Interviewer: What chemical problem does this site on a Bacillota acylphosphatase pose for an antibody Fv?

Designer: It mixes charged side chains, exposed phenylalanines and a glycine-rich loop, so a binder must cover greasy surfaces without stranding polar groups. Every structure and outcome here is computed rather than measured.

Interviewer: The target sequence is: MERRKYLFKGRVQGVGFRFRCFSIANELKLTGFVKNEYDGSVSMEVQGEGMIIERMIEKLYQQPFIEIEQIHYHLLNIKENEKSFEIRY

The starting design is: VH: QVQLQESGPGLVKPSQTLSLTCSFSGFSLSTSSDGVGWIRQPSGKGLEWLAHIASDDYKYYNPSLKSRLTISKDTSKNQVSLKITSVTAADTAVYFCAHLDLDQISFDYWGQGTLVTVSS VL: DIQMTQSTSSLSASVGDRVTITCRASQSILSFLNWYQQKPGKAVKLLIYYASILQSGVPSRFSGSGSGTDYTLTISSLQQEDFATYFCQQVYSASLTFGQGTKLEIK

Modelled complex:
């Protein structure tokens, strides 16, 4: 069980990226949130088993129209009692 | 009020290039969430997505038709154009343009459509 | 390409009926599915996106459900204005494929 903060750069806004994160995270029973940043990047906090988080990232690379050019993350403290993955605006 | 209107030639001869124009108002192709797409419907048949274009000029084409399609925009005129090369009778359809919400990938506002007939 | 199948091409119903329209994808589409309504002489209308989210301004008698390959549009109490052709569309893959449509007619 770990929590990661991702930053995605590339063609990641205006391509359905946040909805893809939302759908894939909920299918995989991961929790957290995703939001657009005003600099054109997307940030995501995601919590779950590390292997399952890596599977989410693999699935995101396979989505249409999305082009992830740079991806960075660091670990965060676990949030207790987080139940869902959501889109923040 | 988002509005879109298609214009086209009505009649095109086989082997020619079909050119369509979408004129729109109530949005501009200057925001990252706005796109414009083209969908067609042959008489008595279903809908077929053809192409769409994003505000940054990135273009998306139906893979089965990609070699025959060209989409372009003129942001200063609020227009999007579609060209279809080497037309046949199979290209006879009503052609719609529609606003595309690029975050949801949903066609949320449509024009009324324009009929194009391919006939010798 | 992902094939979208609406097994019923035409459906007859009466005002007040509960109606379901089905749509099947040839592979899992993770709820990336939209529903549209088409009436002659009118612009096509988006009803539902992401399988179950109701578009703004669409009456609450419309609902969507499903997952994986199988999806449904439900009209809980059919109204006179609901007689139309309904299309599903997958937006999971780059082909953005529509179903062939289901025409809902007055019985």
């Amino acid at each position: 069980m770990e929590r990661r903060k991702y930053l995605f750069k590339g063609r990641v806004q205006g391509v359905g990226f946040r909805f893809r994160c939302f759908s894939i995270a909920n299918e995989l029973k991961l929790t957290g949130f995703v939001k657009n940043e005003y600099d054109g990047s997307v940030s995501m906090e995601v919590q779950g088993e590390g292997m399952i988080i890596e599977r989410m990232i693999e699935k995101l690379y396979q989505q249409p129209f999305i082009e992830i050019e740079q991806i960075h993350y660091h670990l965060l403290n676990i949030k207790e009692n987080e139940k869902s993955f959501e889109i923040r605006y | 009020q988002v509005q879109l209107q298609e214009s086209g030639p009505g009649l095109v001869k086989p082997s020619q290039t079909l050119s369509l124009t979408c004129s729109f108002s109530g949005f501009s192709l200057s925001t990252s969430s706005d796109g414009v797409g083209w969908i067609r419907q042959p008489s008595g048949k279903g809908l077929e997505w053809l192409a769409h274009i994003a505000s940054d000029d990135y273009k998306y084409y139906n893979p089965s038709l990609k070699s025959r399609l060209t989409i372009s925009k003129d942001t200063s005129k609020n227009q999007v154009s579609l060209k279809i090369t080497s037309v046949t009778a199979a290209d006879t359809a009503v052609y719609f343009c529609a606003h595309l919400d690029l975050d949801q990938i949903s066609f949320d506002y449509w024009g009324q459509g324009t009929l194009v007939t391919v006939s010798s | 390409d992902i094939q979208m199948t609406q097994s019923t091409s035409s459906l007859s119903a009466s005002v007040g009926d509960r109606v379901t329209i089905t749509c099947r994808a040839s592979q899992s589409i993770l709820s990336f599915l939209n529903w549209y309504q088409q009436k002659p002489g009118k612009a096509v209308k988006l009803l539902i996106y992401y399988a179950s989210i109701l578009q703004s301004g669409v009456p609450s008698r419309f609902s969507g459900s499903g997952s994986g390959t199988d999806y449904t549009l439900t009209i809980s109490s059919l109204q006179q204005e609901d007689f139309a052709t309904y299309f599903c569309q997958q937006v999971y893959s780059a082909s953005l494929t529509f179903g062939q449509g289901t025409k809902l007619e007055i019985k």

Designer: Numbering runs sequentially along each chain. Binder residues carry VH or VL, and the others are the target's. Each candidate is compared with the reference, the best design so far.

Interviewer: How does VL V91→T, in CDR-L3, fare?

Designer: It is predicted to fare about equally. Threonine keeps the backbone hydrogen bond to R20 and adds one from its hydroxyl, but VL Y92 loses its bond to R20, perhaps cancelling the gain. Valine stays.

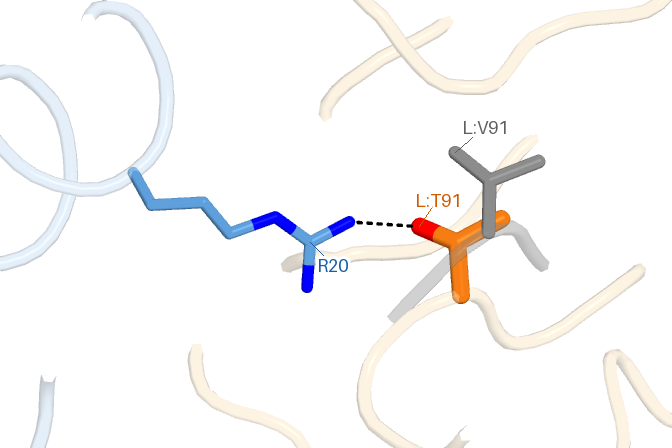
VL V91→T beside R20, with the old side chain gray, the new one orange and target residues blue. Dashes in these pictures mark polar contacts in a single prediction; the text goes by what most predictions agree on, which may be fewer bonds.

Interviewer: Is VH D56→Q, in CDR-H2, likely to hurt?

Designer: No, the predicted interaction stays about the same. Glutamine gives up the salt bridge to R11 and only grazes Q13 and G14. The contacts don't explain why that is tolerated, and aspartate remains.

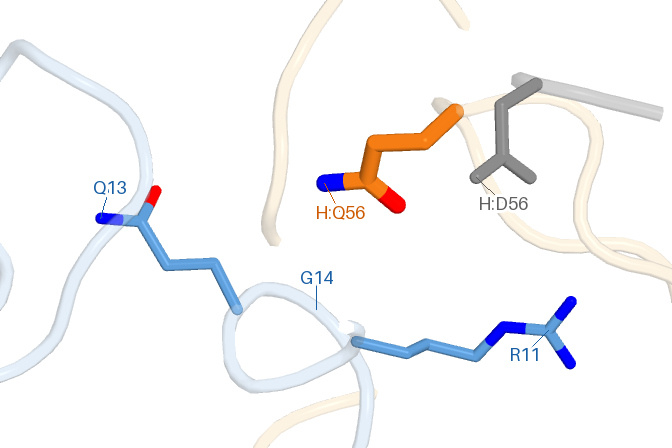
VH D56→Q with R11, Q13 and G14.

Interviewer: Would VH H52→G + VL Y50→L + VL L96→Y leave binding unaffected?

Designer: Essentially yes, in the model, so the reference stands. VH G52 loses contact with F65, while VL Y96 still rests against it. VL L50 keeps F19 but lets go of F22 and S23.

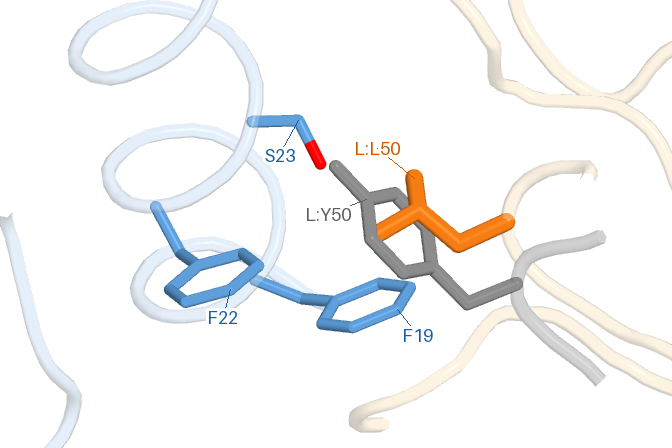
VL Y50→L with F19, F22 and S23.

Interviewer: How does VH S32→G + VH D56→P + VH L102→D alter the interaction?

Designer: It is computed to be largely unaltered, and none is kept. VH G32 loses only a faint touch on G14, and VH P56 drops the R11 salt bridge. VH D102, like leucine, lies against G14 and bonds to G16 through its backbone.

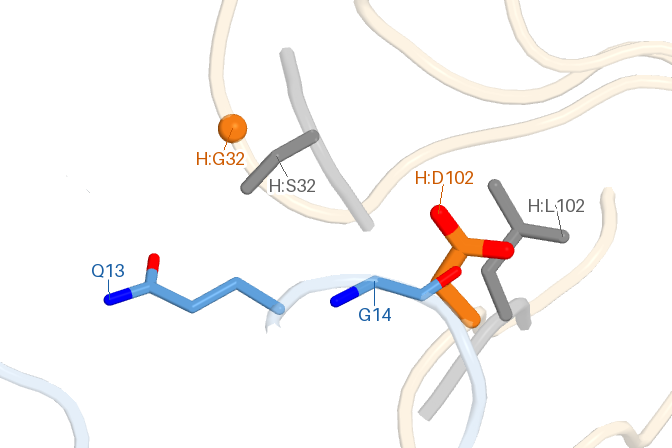
VH L102→D + VH S32→G with Q13 and G14.

Interviewer: How does VH D103→E, in CDR-H3, compare with the reference?

Designer: It is predicted to fare better and becomes the reference. Aspartate forms a salt bridge with R18, whereas glutamate hydrogen-bonds to the backbone of G14 and G16. Its extra methylene plausibly brings the carboxylate within reach of the loop's amide groups.

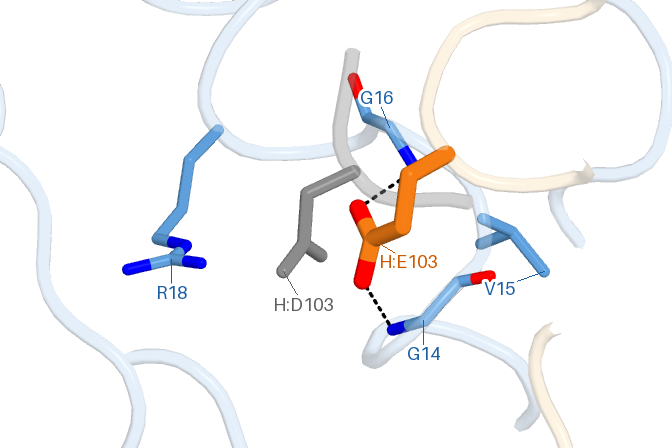
VH D103→E with G14, V15, G16 and R18.

Interviewer: Is VH Y58→I, in CDR-H2, likely to do harm?

Designer: Yes, predicted binding weakens, so it is dropped. Isoleucine still leans on R11 but loses tyrosine's packing and hydrogen bond with E67, suggesting that this acid needs a polar partner.

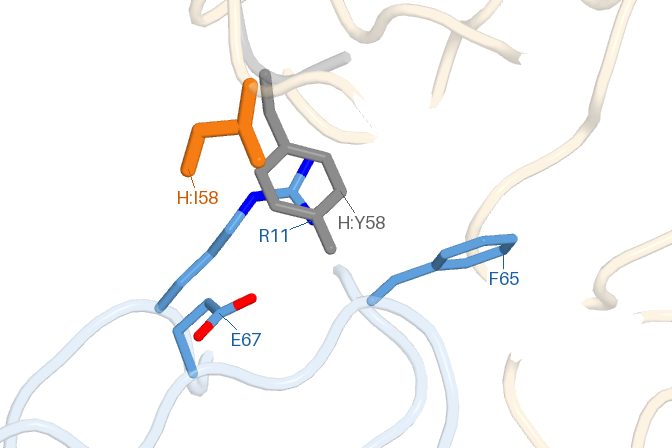
VH Y58→I with R11, F65 and E67.

Interviewer: Would binding be unaffected by VH Y58→K + VH L102→G + VL A94→E?

Designer: No, predicted binding rises sharply, and this becomes the reference. VH K58 still lies along R11 and now forms a salt bridge with E67. VH G102 makes a backbone bond with G16, which leucine was by now only brushing. VL E94 packs against P64 and F65, where alanine hardly reached P64. VH E103 also gains a salt bridge to R18. No replacement can take the credit alone.

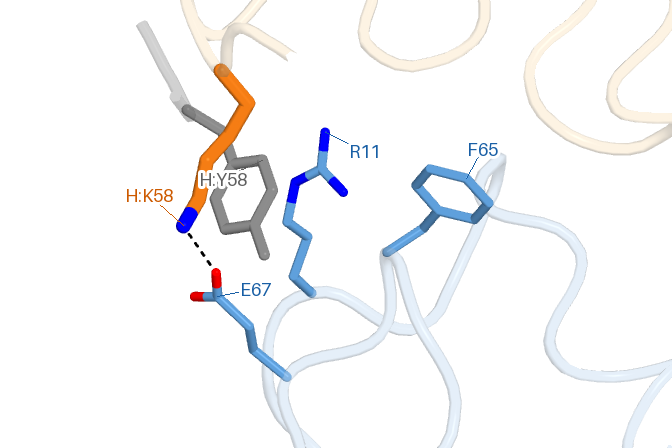
VH Y58→K with R11, F65 and E67.

Interviewer: What does VH K58→L + VH I105→T + VL F32→Y do to the interaction?

Designer: It greatly diminishes it in the prediction, so the reference holds. Leucine cannot pair with E67, and the smaller threonine nearly loses F65. VL Y32 bonds to the R20 backbone but leaves F19. Any of these losses could contribute.

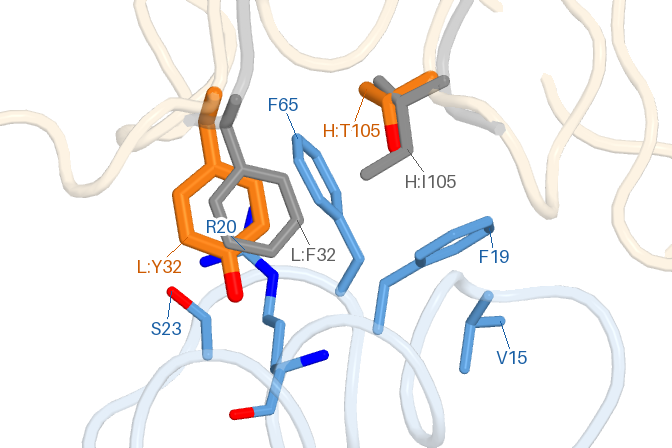
VL F32→Y + VH I105→T with V15, F19, R20, S23 and F65.

Interviewer: How does the candidate with VH D56→G + VL F32→N + VL Y49→W fare?

Designer: Far worse, by prediction, and it is set aside. The R11 salt bridge goes, and asparagine loses the ring's packing on F19 and R20, although the framework tryptophan gains contact with F19. Earlier candidates tolerate losing that bridge, so suspicion leans toward the VL replacements.

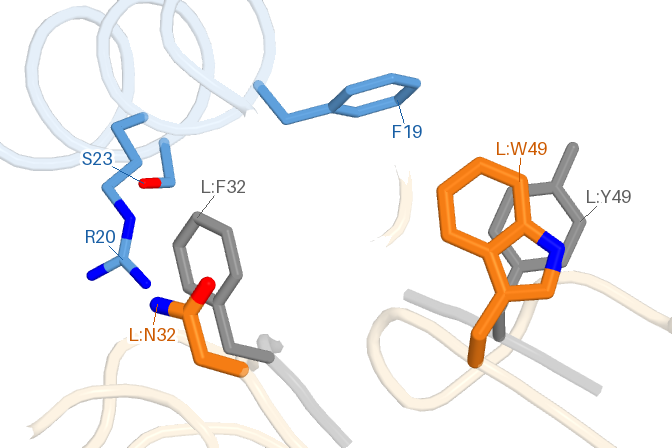
VL F32→N + VL Y49→W with F19, R20 and S23.

Interviewer: Is VL F32→W alone, in CDR-L1, likely to hurt?

Designer: Yes, it is expected to hurt badly, so phenylalanine stays. Tryptophan still covers F19 and R20 and adds a hydrogen bond to S23, but VH E103 loses its bonds to V15 and G16. The larger ring may shift how the Fv sits.

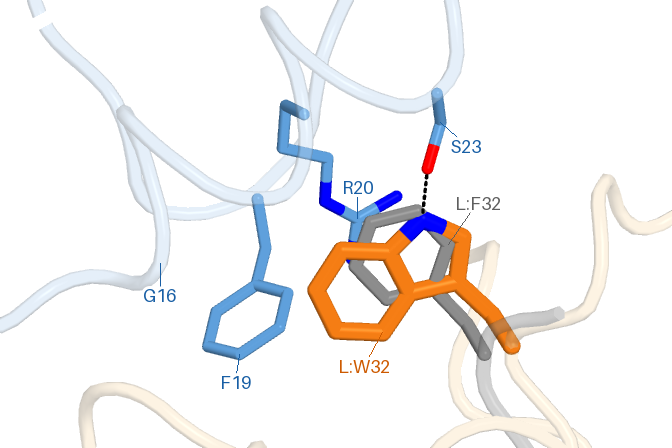
VL F32→W with G16, F19, R20 and S23.

Interviewer: Would VH G102→E + VL L30→N + VL I53→Y leave binding as it is?

Designer: No, modelled binding drops steeply, and none is adopted. VH E102 touches G14 but loses the backbone bond to G16. VL N30 gives up leucine's backbone bond and packing with S23, while VL Y53 meets F19 as isoleucine does. Their effects can't be separated.

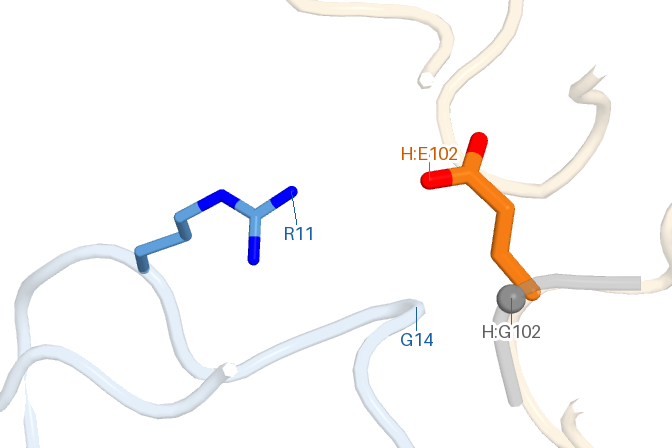
VH G102→E with R11 and G14.

Interviewer: How does VL L30→S, in CDR-L1, alter the interaction?

Designer: The predicted interaction is enhanced, making this the reference. Serine itself only skims S23, so the benefit may be indirect. VL F32 now packs against S23, VH G102 adds a backbone bond to V15, and VH E103 trades its V15 and G16 bonds for one to N36.

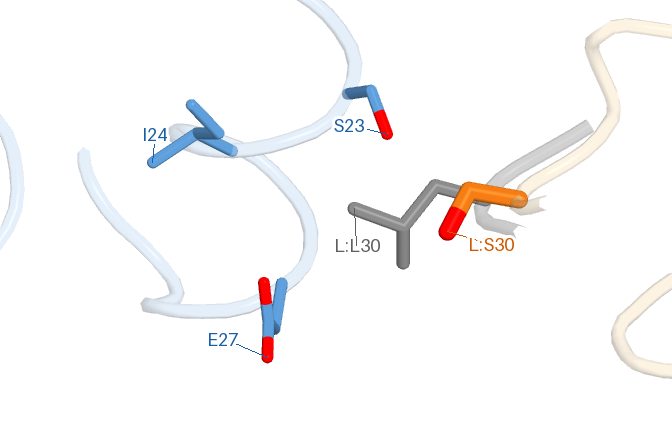
VL L30→S with S23, I24 and E27.

Interviewer: How does VH G102→L, restoring the starting residue, fare?

Designer: It is predicted to fare worse, so glycine stays. Leucine rests on G14 and keeps the G16 bond, but the V15 bond disappears, as does the bond from VH E103 to N36. Glycine probably lets the two backbones fit more closely.

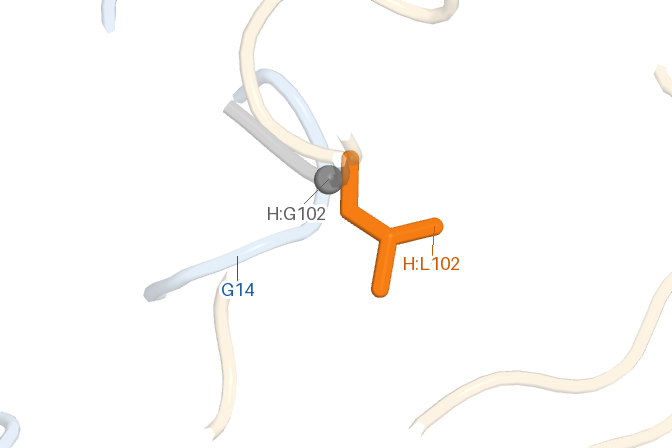
VH G102→L with G14.

Interviewer: Is VL E94→F, in CDR-L3, likely to weaken the interaction?

Designer: Yes, that is the prediction, and glutamate is retained. Phenylalanine keeps F65 but loses P64. Touching both may matter more than offering a ring.

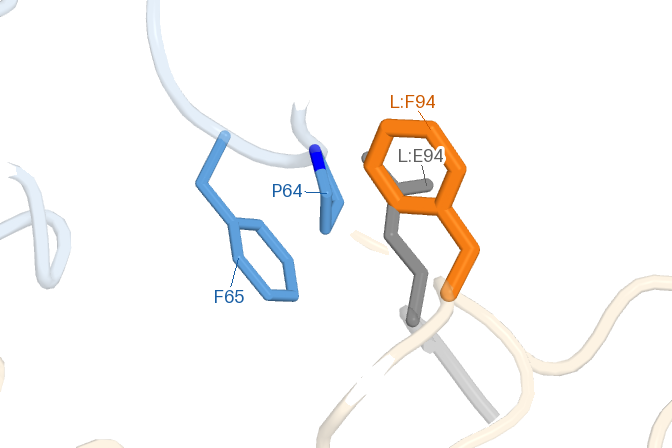
VL E94→F with P64 and F65.

Interviewer: Would VH E103→W + VH I105→Y + VL V91→E leave binding unchanged?

Designer: No, computed binding falls a long way, and the reference stands. Tryptophan lies against F19 and I87 but forfeits the polar links to G14, R18 and N36. VH Y105 keeps V15 and F65, and VL E91 adds a salt bridge to R20. Losing the VH carboxylate is a plausible cause, though it isn't isolated.

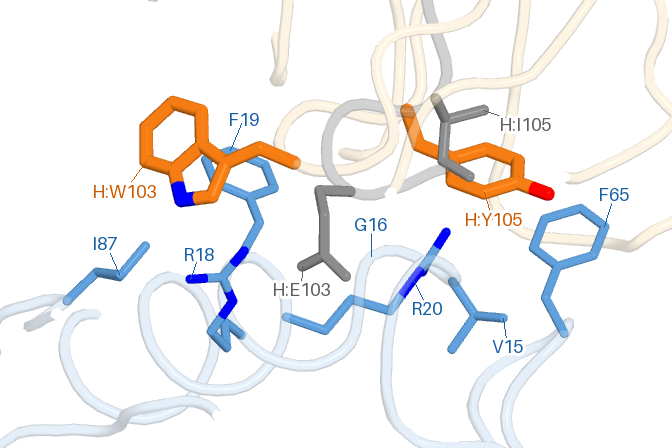
VH E103→W + VH I105→Y with V15, R18, F19, F65 and I87.

Interviewer: What effect does VL Y92→F have?

Designer: It leaves the modelled interaction essentially unaltered, and tyrosine stays. Both residues bond to R20 through their backbone, which presumably makes the hydroxyl dispensable.

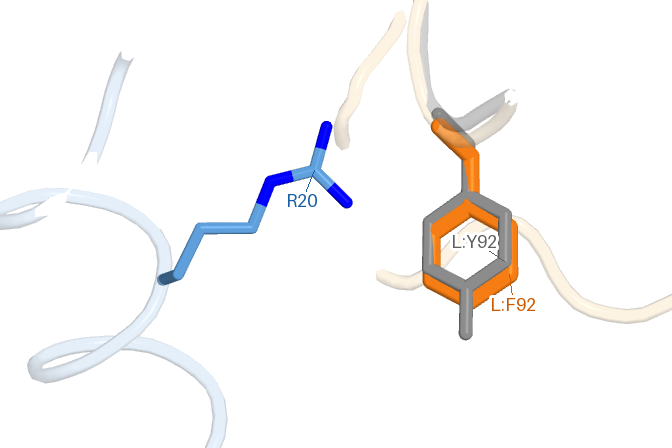
VL Y92→F with R20.

Interviewer: Which design is best overall?

Designer: The one carrying VH Y58→K + VH L102→G + VH D103→E + VL L30→S + VL A94→E. It is predicted to bind far better than the start, and its interface is modelled with confidence.

Its sequence is: VH: QVQLQESGPGLVKPSQTLSLTCSFSGFSLSTSSDGVGWIRQPSGKGLEWLAHIASDDKKYYNPSLKSRLTISKDTSKNQVSLKITSVTAADTAVYFCAHLDGEQISFDYWGQGTLVTVSS VL: DIQMTQSTSSLSASVGDRVTITCRASQSISSFLNWYQQKPGKAVKLLIYYASILQSGVPSRFSGSGSGTDYTLTISSLQQEDFATYFCQQVYSESLTFGQGTKLEIK

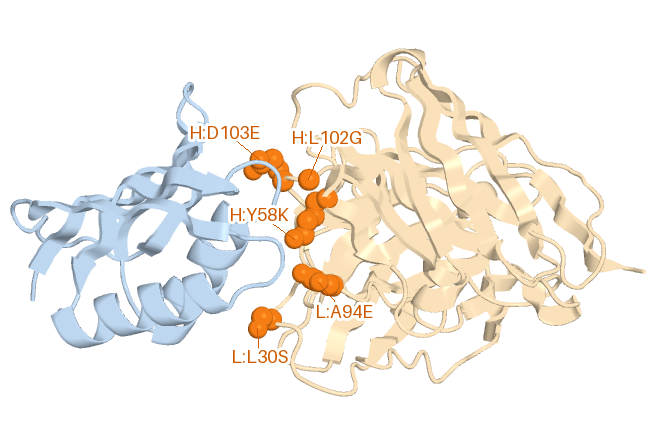
The final complex, with the target pale blue, the binder pale orange and side chains that differ from the start as orange spheres.

Interviewer: What does this target want from a binder?

Designer: The predictions favor a CDR-H3 that fits the glycine-rich loop, with VH G102 pairing backbones and VH E103 reaching G14, R18 and N36. They favor a polar partner for E67, such as VH K58, and a small serine at VL 30. On the hydrophobic patches, VL F32 covers F19 and the neighboring R20, VH I105 covers V15 and F65, and VL E94 spans P64 and F65.

They disfavor aliphatic residues at VH 58, bulk in place of VH G102, phenylalanine at VL 94 and tryptophan at VL 32, where every candidate carrying a replacement does far worse. An added hydrogen bond or salt bridge is no assurance of a predicted gain when contacts elsewhere give way.